Engineer: How does a small helical protein cover exposed hydrophobic side chains when acidic residues lie all around them? That is the problem at this site on a WYL domain-containing protein from Microvirga.

The target sequence is: MTNHATTLLQHGRNAPNQERIEGNWHVYPFDGALEIDYVDQAGNPTRRWVIARELKVGPGKMLLGGIDMSDDGYRGFRVDRIERLEDAETGLVVDRNILDWLMKRAERQAKERRKALQRV

The starting 63-residue minibinder is: SQTAEEGLIEFKEKYSPEIHRAFIRFLLAYLKEKADSGLSFKELFFQAKDEFLEIARAKGLVQ

In silico complex, binder last:
């Protein structure tokens, strides 16, 4: 029997340092600890902590992929259901243009990774 | 018995915002360093918290 928690961590653990294609998804590496106000599928407001590892862009939607700290499960959170987030590393609260903020952060992190690779 | 989320909420209530943010940075680095450990997220979270607090106490940043 597969250890579900270990498998989820290994999925996020081995994310490459670069963008990739997975089927219809364009996947961007992303690192962050975020507290999100998230509307679940039933329409109920929730608040949860997420250890984010990737952004997935597909036809008509974007998912924030990461560990849901409420149950340690690896989940895709629909970005259009995130009403507010707090960046735990800085305390910055974002309550509008969240998709743009996430993409800009992923771009900054990609640039930083490319700079680190060039430093030889 | 305590979940990682409960541990984080408790940590945030107990320590200053600056200590909380420092712990978050430590945690993210710890998870990357220990990715091949085979430990669950919960196990890694509490190991990171204990290690961070040991370092912070040694530096006089917390009681």
């Amino acid at each position: 029997m597969t250890n579900h928690a270990t498998t989820l961590l290994q999925h996020g653990r081995n994310a490459p340092n670069q963008e990739r294609i997975e089927g219809n998804w364009h996947v961007y590496p992303f690192d962050g600890a975020l507290e999100i106000d998230y509307v679940d599928q039933a329409g109920n407001p929730t608040r949860r902590w997420v250890i984010a590892r990737e952004l997935k862009v597909g036809p008509g939607k974007m998912l924030l992929g990461g560990i849901d700290m409420s149950d340690d499960g690896y989940r895709g959170f629909r970005v259009d259901r995130i009403e507010r987030l707090e960046d735990a590393e800085t305390g910055l609260v974002v309550d509008r243009n969240i998709l743009d903020w996430l993409m800009k952060r992923a771009e900054r992190q990609a640039k930083e990774r490319r700079k680190a690779l060039q430093r030889v | 018995s305590q979940t990682a989320e409960e541990g984080l909420i408790e940590f945030k209530e107990k320590y200053s915002p600056e200590i909380h943010r420092a712990f978050i940075r430590f945690l993210l680095a710890y998870l990357k360093e220990k990715a091949d450990s085979g430990l669950s997220f919960k196990e890694l979270f509490f190991q990171a918290k204990d290690e961070f607090l040991e370092i912070a106490r040694a530096k006089g940043l917390v009681q």

Analyst: Every structure and outcome here is computed by prediction, with no binding measured. In the starting model, binder F41 and F45 on helix 3 meet target M69, and F41 also reaches I51, I67 and D72. On helix 1, binder E5 and L8 cover target W49, M69 and S70, while K12 pairs with target E86. Helix 2 runs along target D31 to A33 and A88 to T90. This is our initial working design.

Engineer: Could K32L with G38L cost the binder some of its predicted grip?

Analyst: Yes, the modelled grip loosens greatly. Binder K32 on helix 2 forms a salt bridge with target D31, which leucine cannot make, and L38 in the following loop only grazes target Q10. The lost charge pair may matter, but neither substitution is tested alone.

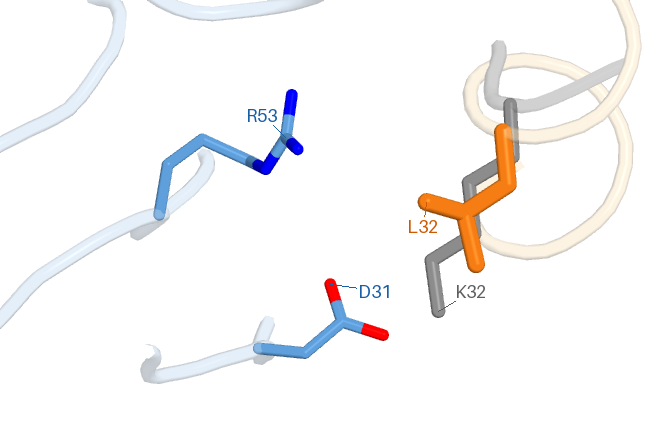
K32L beside target D31 and R53, with the old side chain gray, the new one orange and target residues blue. The close-ups each come from a single predicted structure, whose polar contacts are dashed; the text goes by what most predictions agree on, which may be fewer bonds.

Engineer: Would the R21V and L28P variant be a stronger or a weaker candidate?

Analyst: Much weaker, the prediction suggests, with no reliable placement on the target. On helix 2, R21 normally rests on target E89 and T90, and L28 on target G32, A33 and E89. Proline lacks the amide hydrogen that a helix needs, so it may distort this whole face.

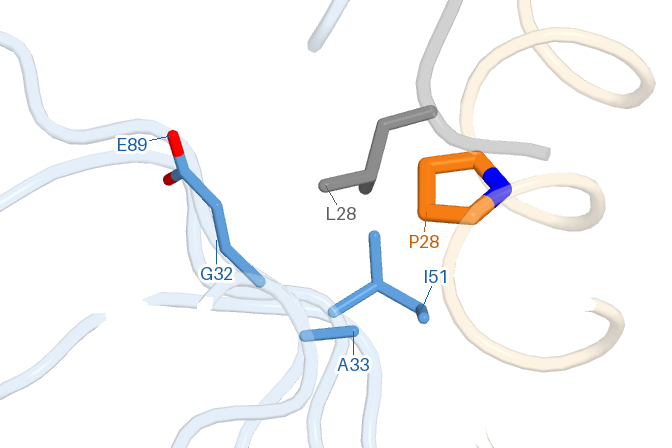
L28P near target G32, A33, I51 and E89.

Engineer: Tell me whether R21Y with F41V gains or loses predicted affinity.

Analyst: It loses a great deal of predicted affinity, and the binding arrangement becomes uncertain. Valine is probably too short to span target I51, I67 and M69 as phenylalanine does, though the helix 2 substitution may contribute.

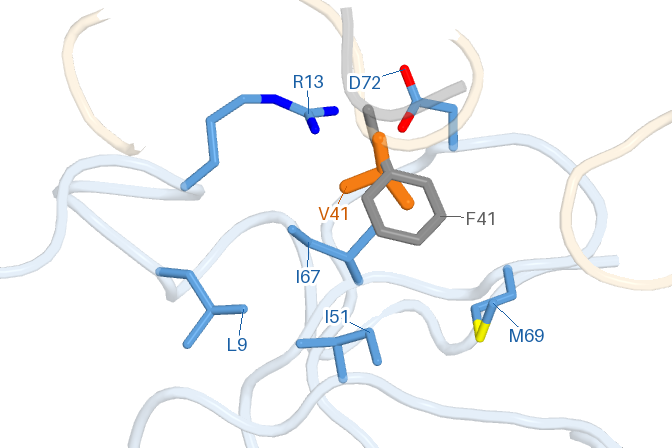
F41V among target I51, I67, M69 and D72.

Engineer: Could E5N with G38N boost the modelled binding?

Analyst: No, it is expected to reduce binding sharply. Binder N5 keeps the glutamate's contacts with target M69 and S70 and adds a hydrogen bond between its backbone and that of M69. Binder position 38 has no stable contact before or after. The contacts don't explain this loss.

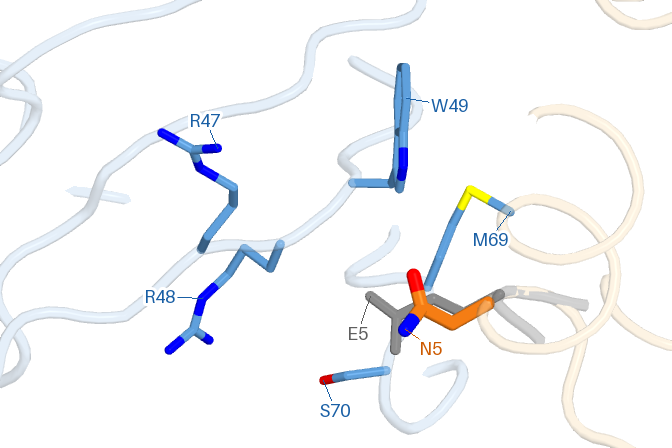
E5N beside target W49, M69 and S70.

Engineer: Could A4V with L28Q loosen the computed hold on the target?

Analyst: Yes, the predicted hold is far looser, and no dependable complex emerges. Binder A4 on helix 1 only brushes target M69 and D72. Glutamine puts a polar amide where L28 fits against target G32 and A33, a plausible cost, although valine also suits a helix less well than alanine.

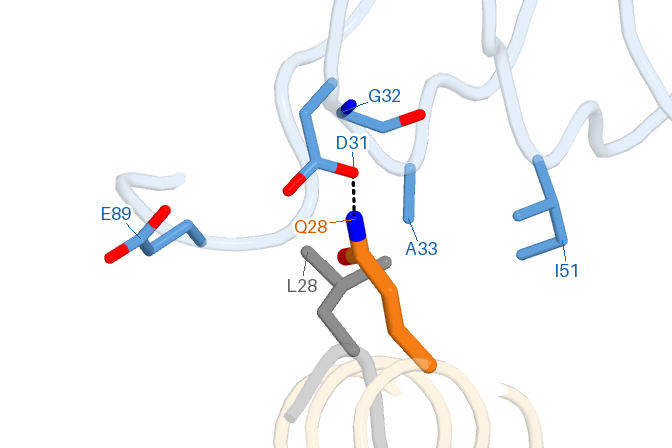
L28Q near target G32, A33, I51 and E89.

Engineer: Does L8F with F41W make a stronger or a weaker candidate?

Analyst: A far weaker one by prediction, without a trustworthy docking position. Binder L8 ordinarily lies against target W49 and M69, and F41 shares M69. Enlarging both may crowd that surface.

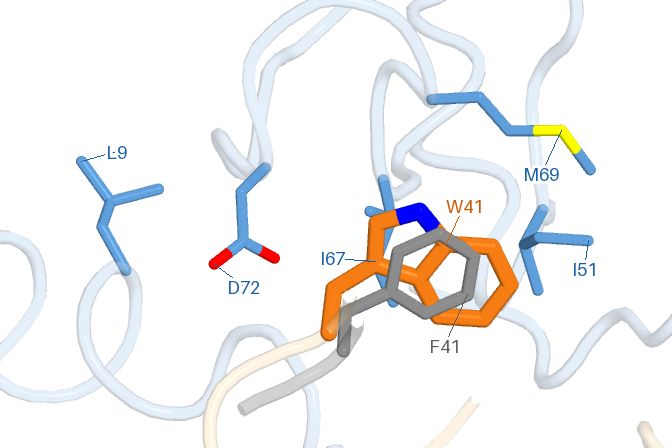
F41W among target L9, I51, I67, M69 and D72.

Engineer: Is affinity expected to rise or fall with L28A and F41R?

Analyst: Predicted affinity falls steeply, and the binder's position is unresolved. Alanine removes most of the side chain that meets target G32, A33 and E89, while arginine brings a charge to target I51, I67 and M69. Either could undermine the hydrophobic packing.

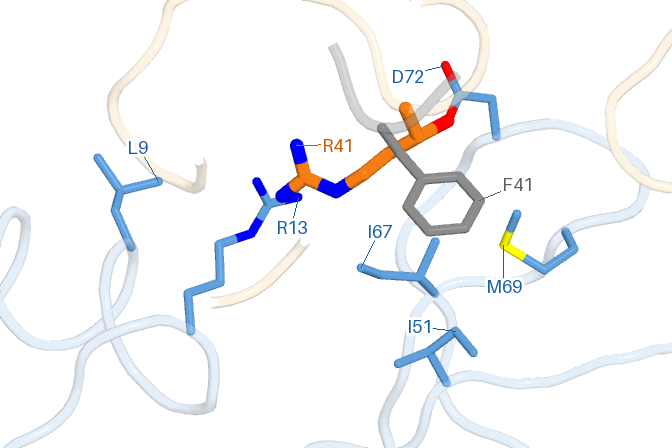
F41R with target R13, I51, I67, M69 and D72.

Engineer: Could E5D with F41V improve predicted binding?

Analyst: No, modelled binding declines. Of the four target residues that F41 touches, valine retains only I67. Binder D5 keeps target M69 and S70, adds W49, and hydrogen bonds to the backbones of W49 and M69. Binder T3, A4 and L28 also gain contacts with target S70, M69 and I51, respectively. These gains apparently fail to offset the thinner packing at position 41.

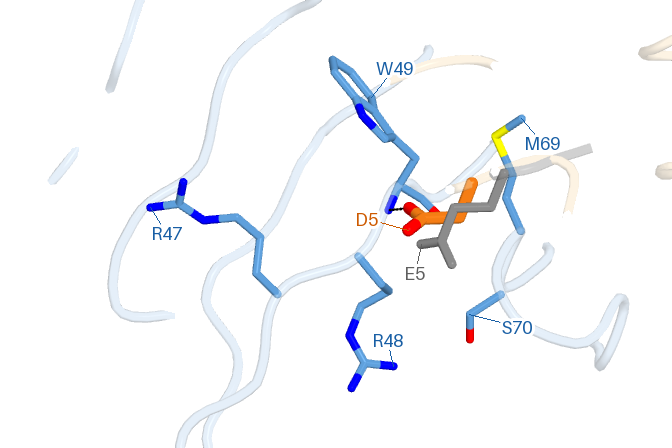
E5D beside target W49, M69 and S70.

Engineer: Might R21T with F41Q cost some of the modelled grip?

Analyst: Yes, much of the predicted grip goes, along with any clear binding arrangement. Threonine has less reach than arginine toward target E89 and T90. Glutamine is polar, and probably a poor replacement for a ring lying against target I51 and I67.

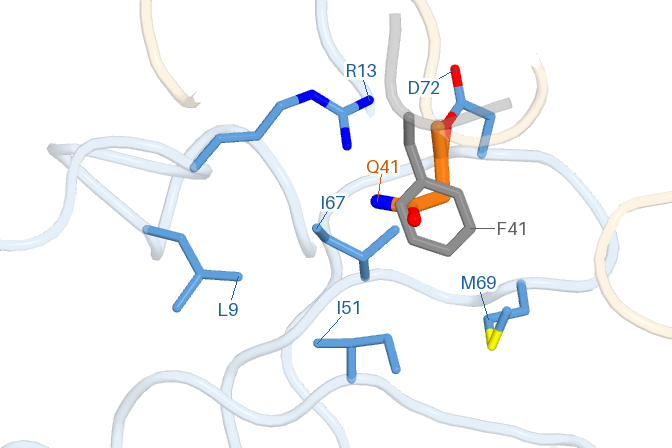
F41Q among target I51, I67, M69 and D72.

Engineer: Would H20I with F41W be a stronger or a weaker candidate?

Analyst: Far weaker in the model. On helix 2, H20 lightly touches target W49 and A88, whereas isoleucine makes no lasting contact. Binder W41 keeps target I51, I67 and D72 but loses M69. Both variants containing W41 fare badly, which suggests that the larger ring fits poorly.

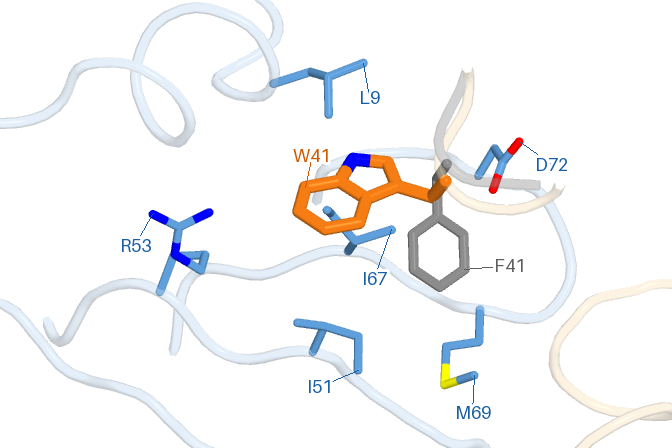
F41W with target I51, R53, I67, M69 and D72.

Engineer: Tell me whether L27F with G38H gains or loses computed affinity.

Analyst: It gains predicted affinity and becomes the working design, so both substitutions carry forward. On helix 2, L27 scarcely reaches target I51, but phenylalanine settles against it, and binder L28 now meets I51 too. H38, like the glycine, has no persistent contact. Better burial of I51 is a reasonable explanation, though the pairing prevents crediting F27 alone.

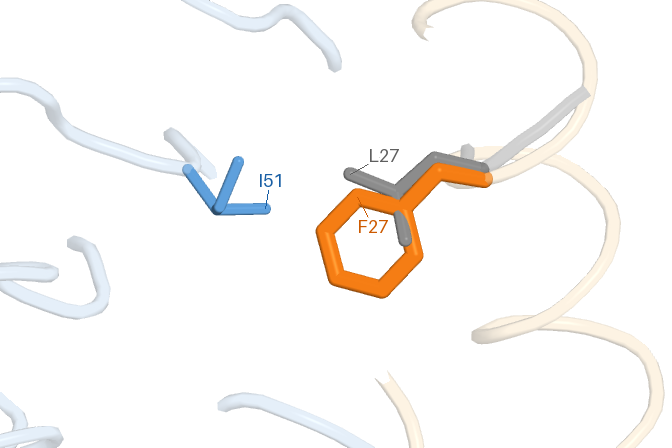
L27F beside target I51.

Engineer: Could H20L with R21Y strengthen the expected binding?

Analyst: No, predicted binding weakens. Binder L20 gives up the histidine's light touch on target W49, while Y21 keeps target E89 and T90 and adds G91. Binder I9 gains target W49, and binder E5 gains a backbone hydrogen bond with target M69. The added contacts don't account for a decline, but losing a positive charge near E89 might.

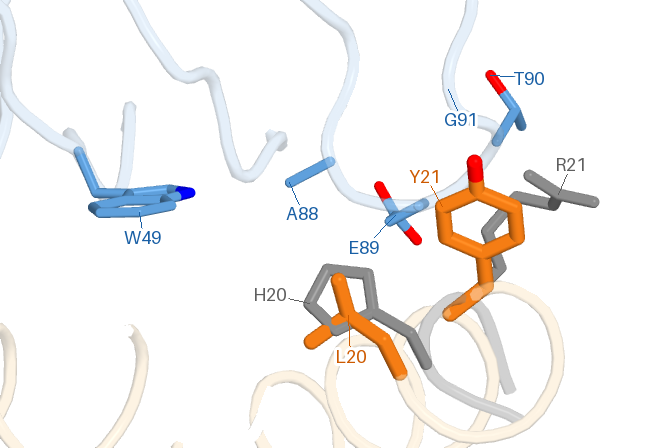
R21Y and H20L near target W49, A88, E89, T90 and G91.

Engineer: Could L8V with F41L cost the binder some predicted grip?

Analyst: No, the modelled grip tightens, and both substitutions join the working design. V8 retains target W49 and M69. L41 keeps target I51, I67, M69 and D72 and adds L9. Binder T3 and A4 gain target S70 and M69, respectively, although binder K32 leaves target D31 and binder E5 approaches the like charge of target D68. The smaller hydrophobic pair may let the helices seat more closely.

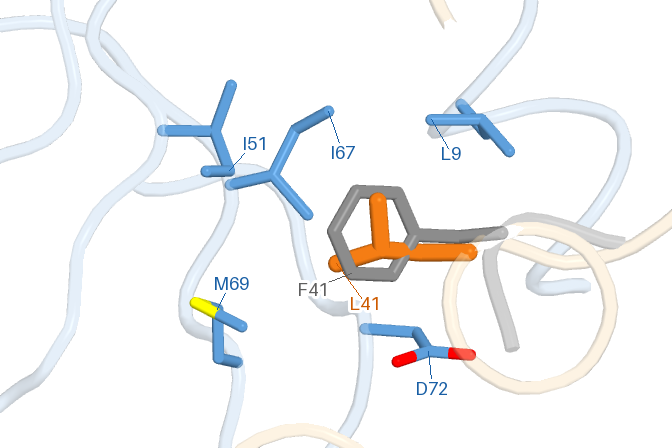
F41L among target L9, I51, I67, M69 and D72.

Engineer: Would K32S with H38G be a stronger or a weaker candidate?

Analyst: Neither; it is predicted to be about equivalent, and the working design stands. Binder K32 now has no stable contact, nor does serine. Restoring glycine removes the hydrogen bond that the H38 backbone now makes to target T6, and binder S37 loses its backbone bond to target R13. Those loop bonds seem to contribute little.

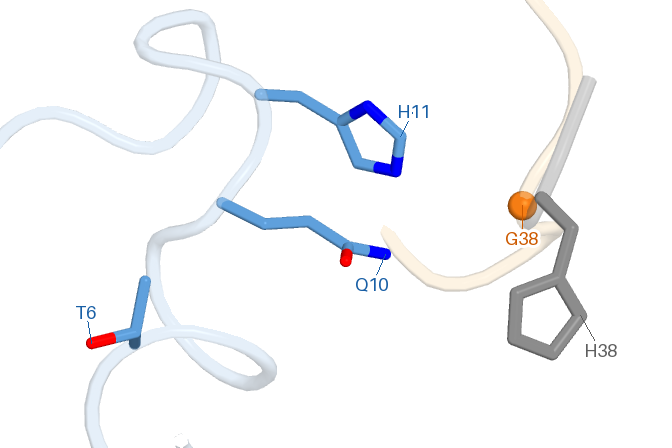
H38G near target T6, Q10 and H11.

Engineer: Does K34R with A35G gain or lose modelled affinity?

Analyst: Neither; predicted affinity is essentially unchanged, so the pair is not kept. K34, at the end of helix 2, skims target R13, while arginine finds no steady partner. In the loop, G35 trades the alanine's backbone hydrogen bond to R13 for faint contact with target G12 and R13. This edge again appears tolerant.

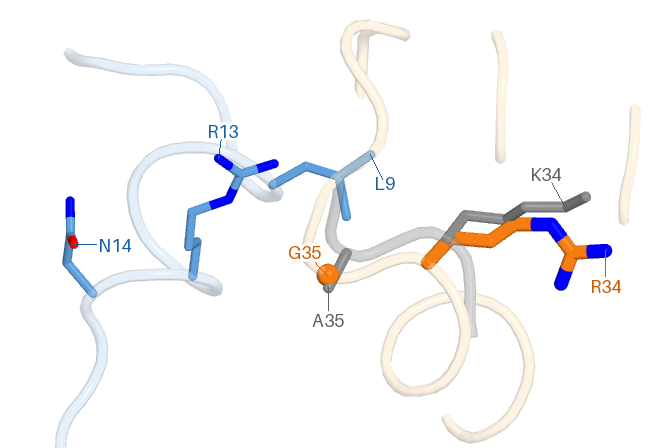
A35G and K34R near target L9, R13 and N14.

Engineer: Could E5W with K34L boost computed binding?

Analyst: No, expected binding drops sharply, and the binder has no convincing placement. Binder E5 now lies against target W49, M69 and S70, with a backbone hydrogen bond to M69. Tryptophan removes the like charge near target D68 but may be too bulky here. Binder K34 has only a marginal contact to lose, though L34 cannot be ruled out as a cause.

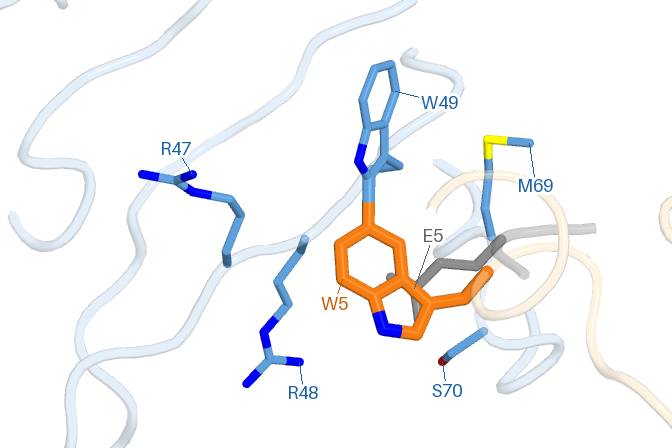
E5W beside target R47, R48, W49, M69 and S70.

Engineer: Might E5Y with A35Y loosen the predicted grip?

Analyst: Yes, the computed grip loosens severely, leaving the complex poorly defined. Another large ring at binder position 5 may obstruct the close backbone approach to target M69. Y35 could also disturb the loop where alanine bonds to target R13.

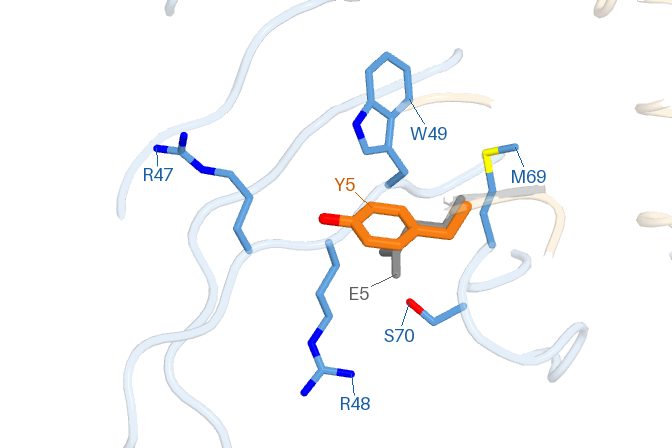
E5Y beside target R47, R48, W49, M69 and S70.

Engineer: Is the R21S and H38W variant a stronger or a weaker candidate?

Analyst: Weaker, according to the prediction. S21 hydrogen bonds to the backbone of target E89 but gives up the arginine's packing against E89 and T90, and binder R25 loses its own bond to that backbone. W38 loses the backbone bond to target T6 and only brushes T6 and Q10. Since that bond seems dispensable in the H38G variant, position 21 is the likelier cause.

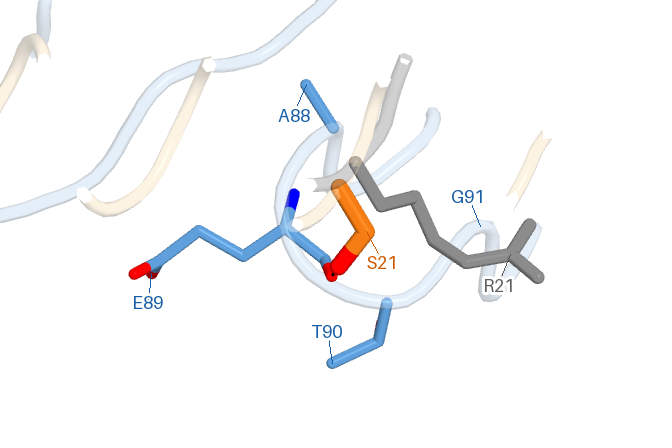
R21S near target A88, E89, T90 and G91.

Engineer: Which design is best overall?

Analyst: The working design carrying L8V, L27F, G38H and F41L. It is predicted to bind far better than the starting design, and its interface is modelled with confidence.

Its sequence is: SQTAEEGVIEFKEKYSPEIHRAFIRFFLAYLKEKADSHLSLKELFFQAKDEFLEIARAKGLVQ

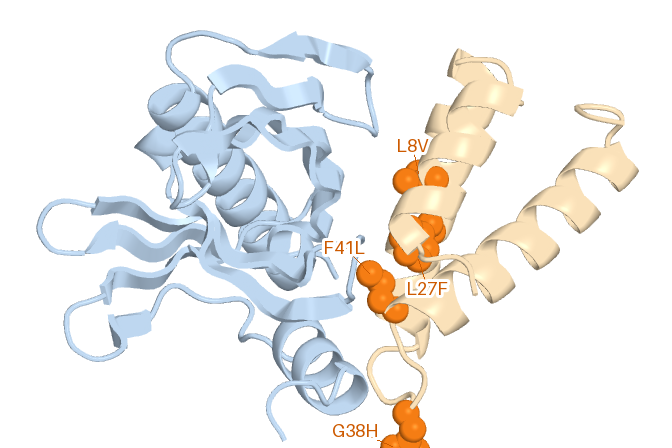
The whole final complex, with the target pale blue, the binder pale orange and the L8V, L27F, G38H and F41L side chains as orange spheres.

Engineer: What does this target want from a binder?

Analyst: The predictions favor closely fitted hydrophobic side chains at the center. Binder L41 spans target L9, I51, I67 and M69, while binder F27 and L28 cover I51. Binder V8 meets target W49 and M69, with binder A4 and F45 also on M69. Position 5 lies close to the target backbone and fares best as glutamate, despite target D68 nearby.

Along the acidic rim, the favored design uses long basic side chains. Binder K12 pairs with target E35 and E86, and binder R21 and R25 lie against target E89, alongside the nonpolar I24. The binder loop's hydrogen bonds to target T6 and R13 appear less important.

Because the substitutions come in pairs, each preference is an inference. With that limit, the predictions favor avoiding large rings at binder position 5, keeping arginine at 21, and avoiding proline, alanine or glutamine at 28. At 41, they favor leucine or phenylalanine over short valine, bulky tryptophan, or a polar or charged side chain.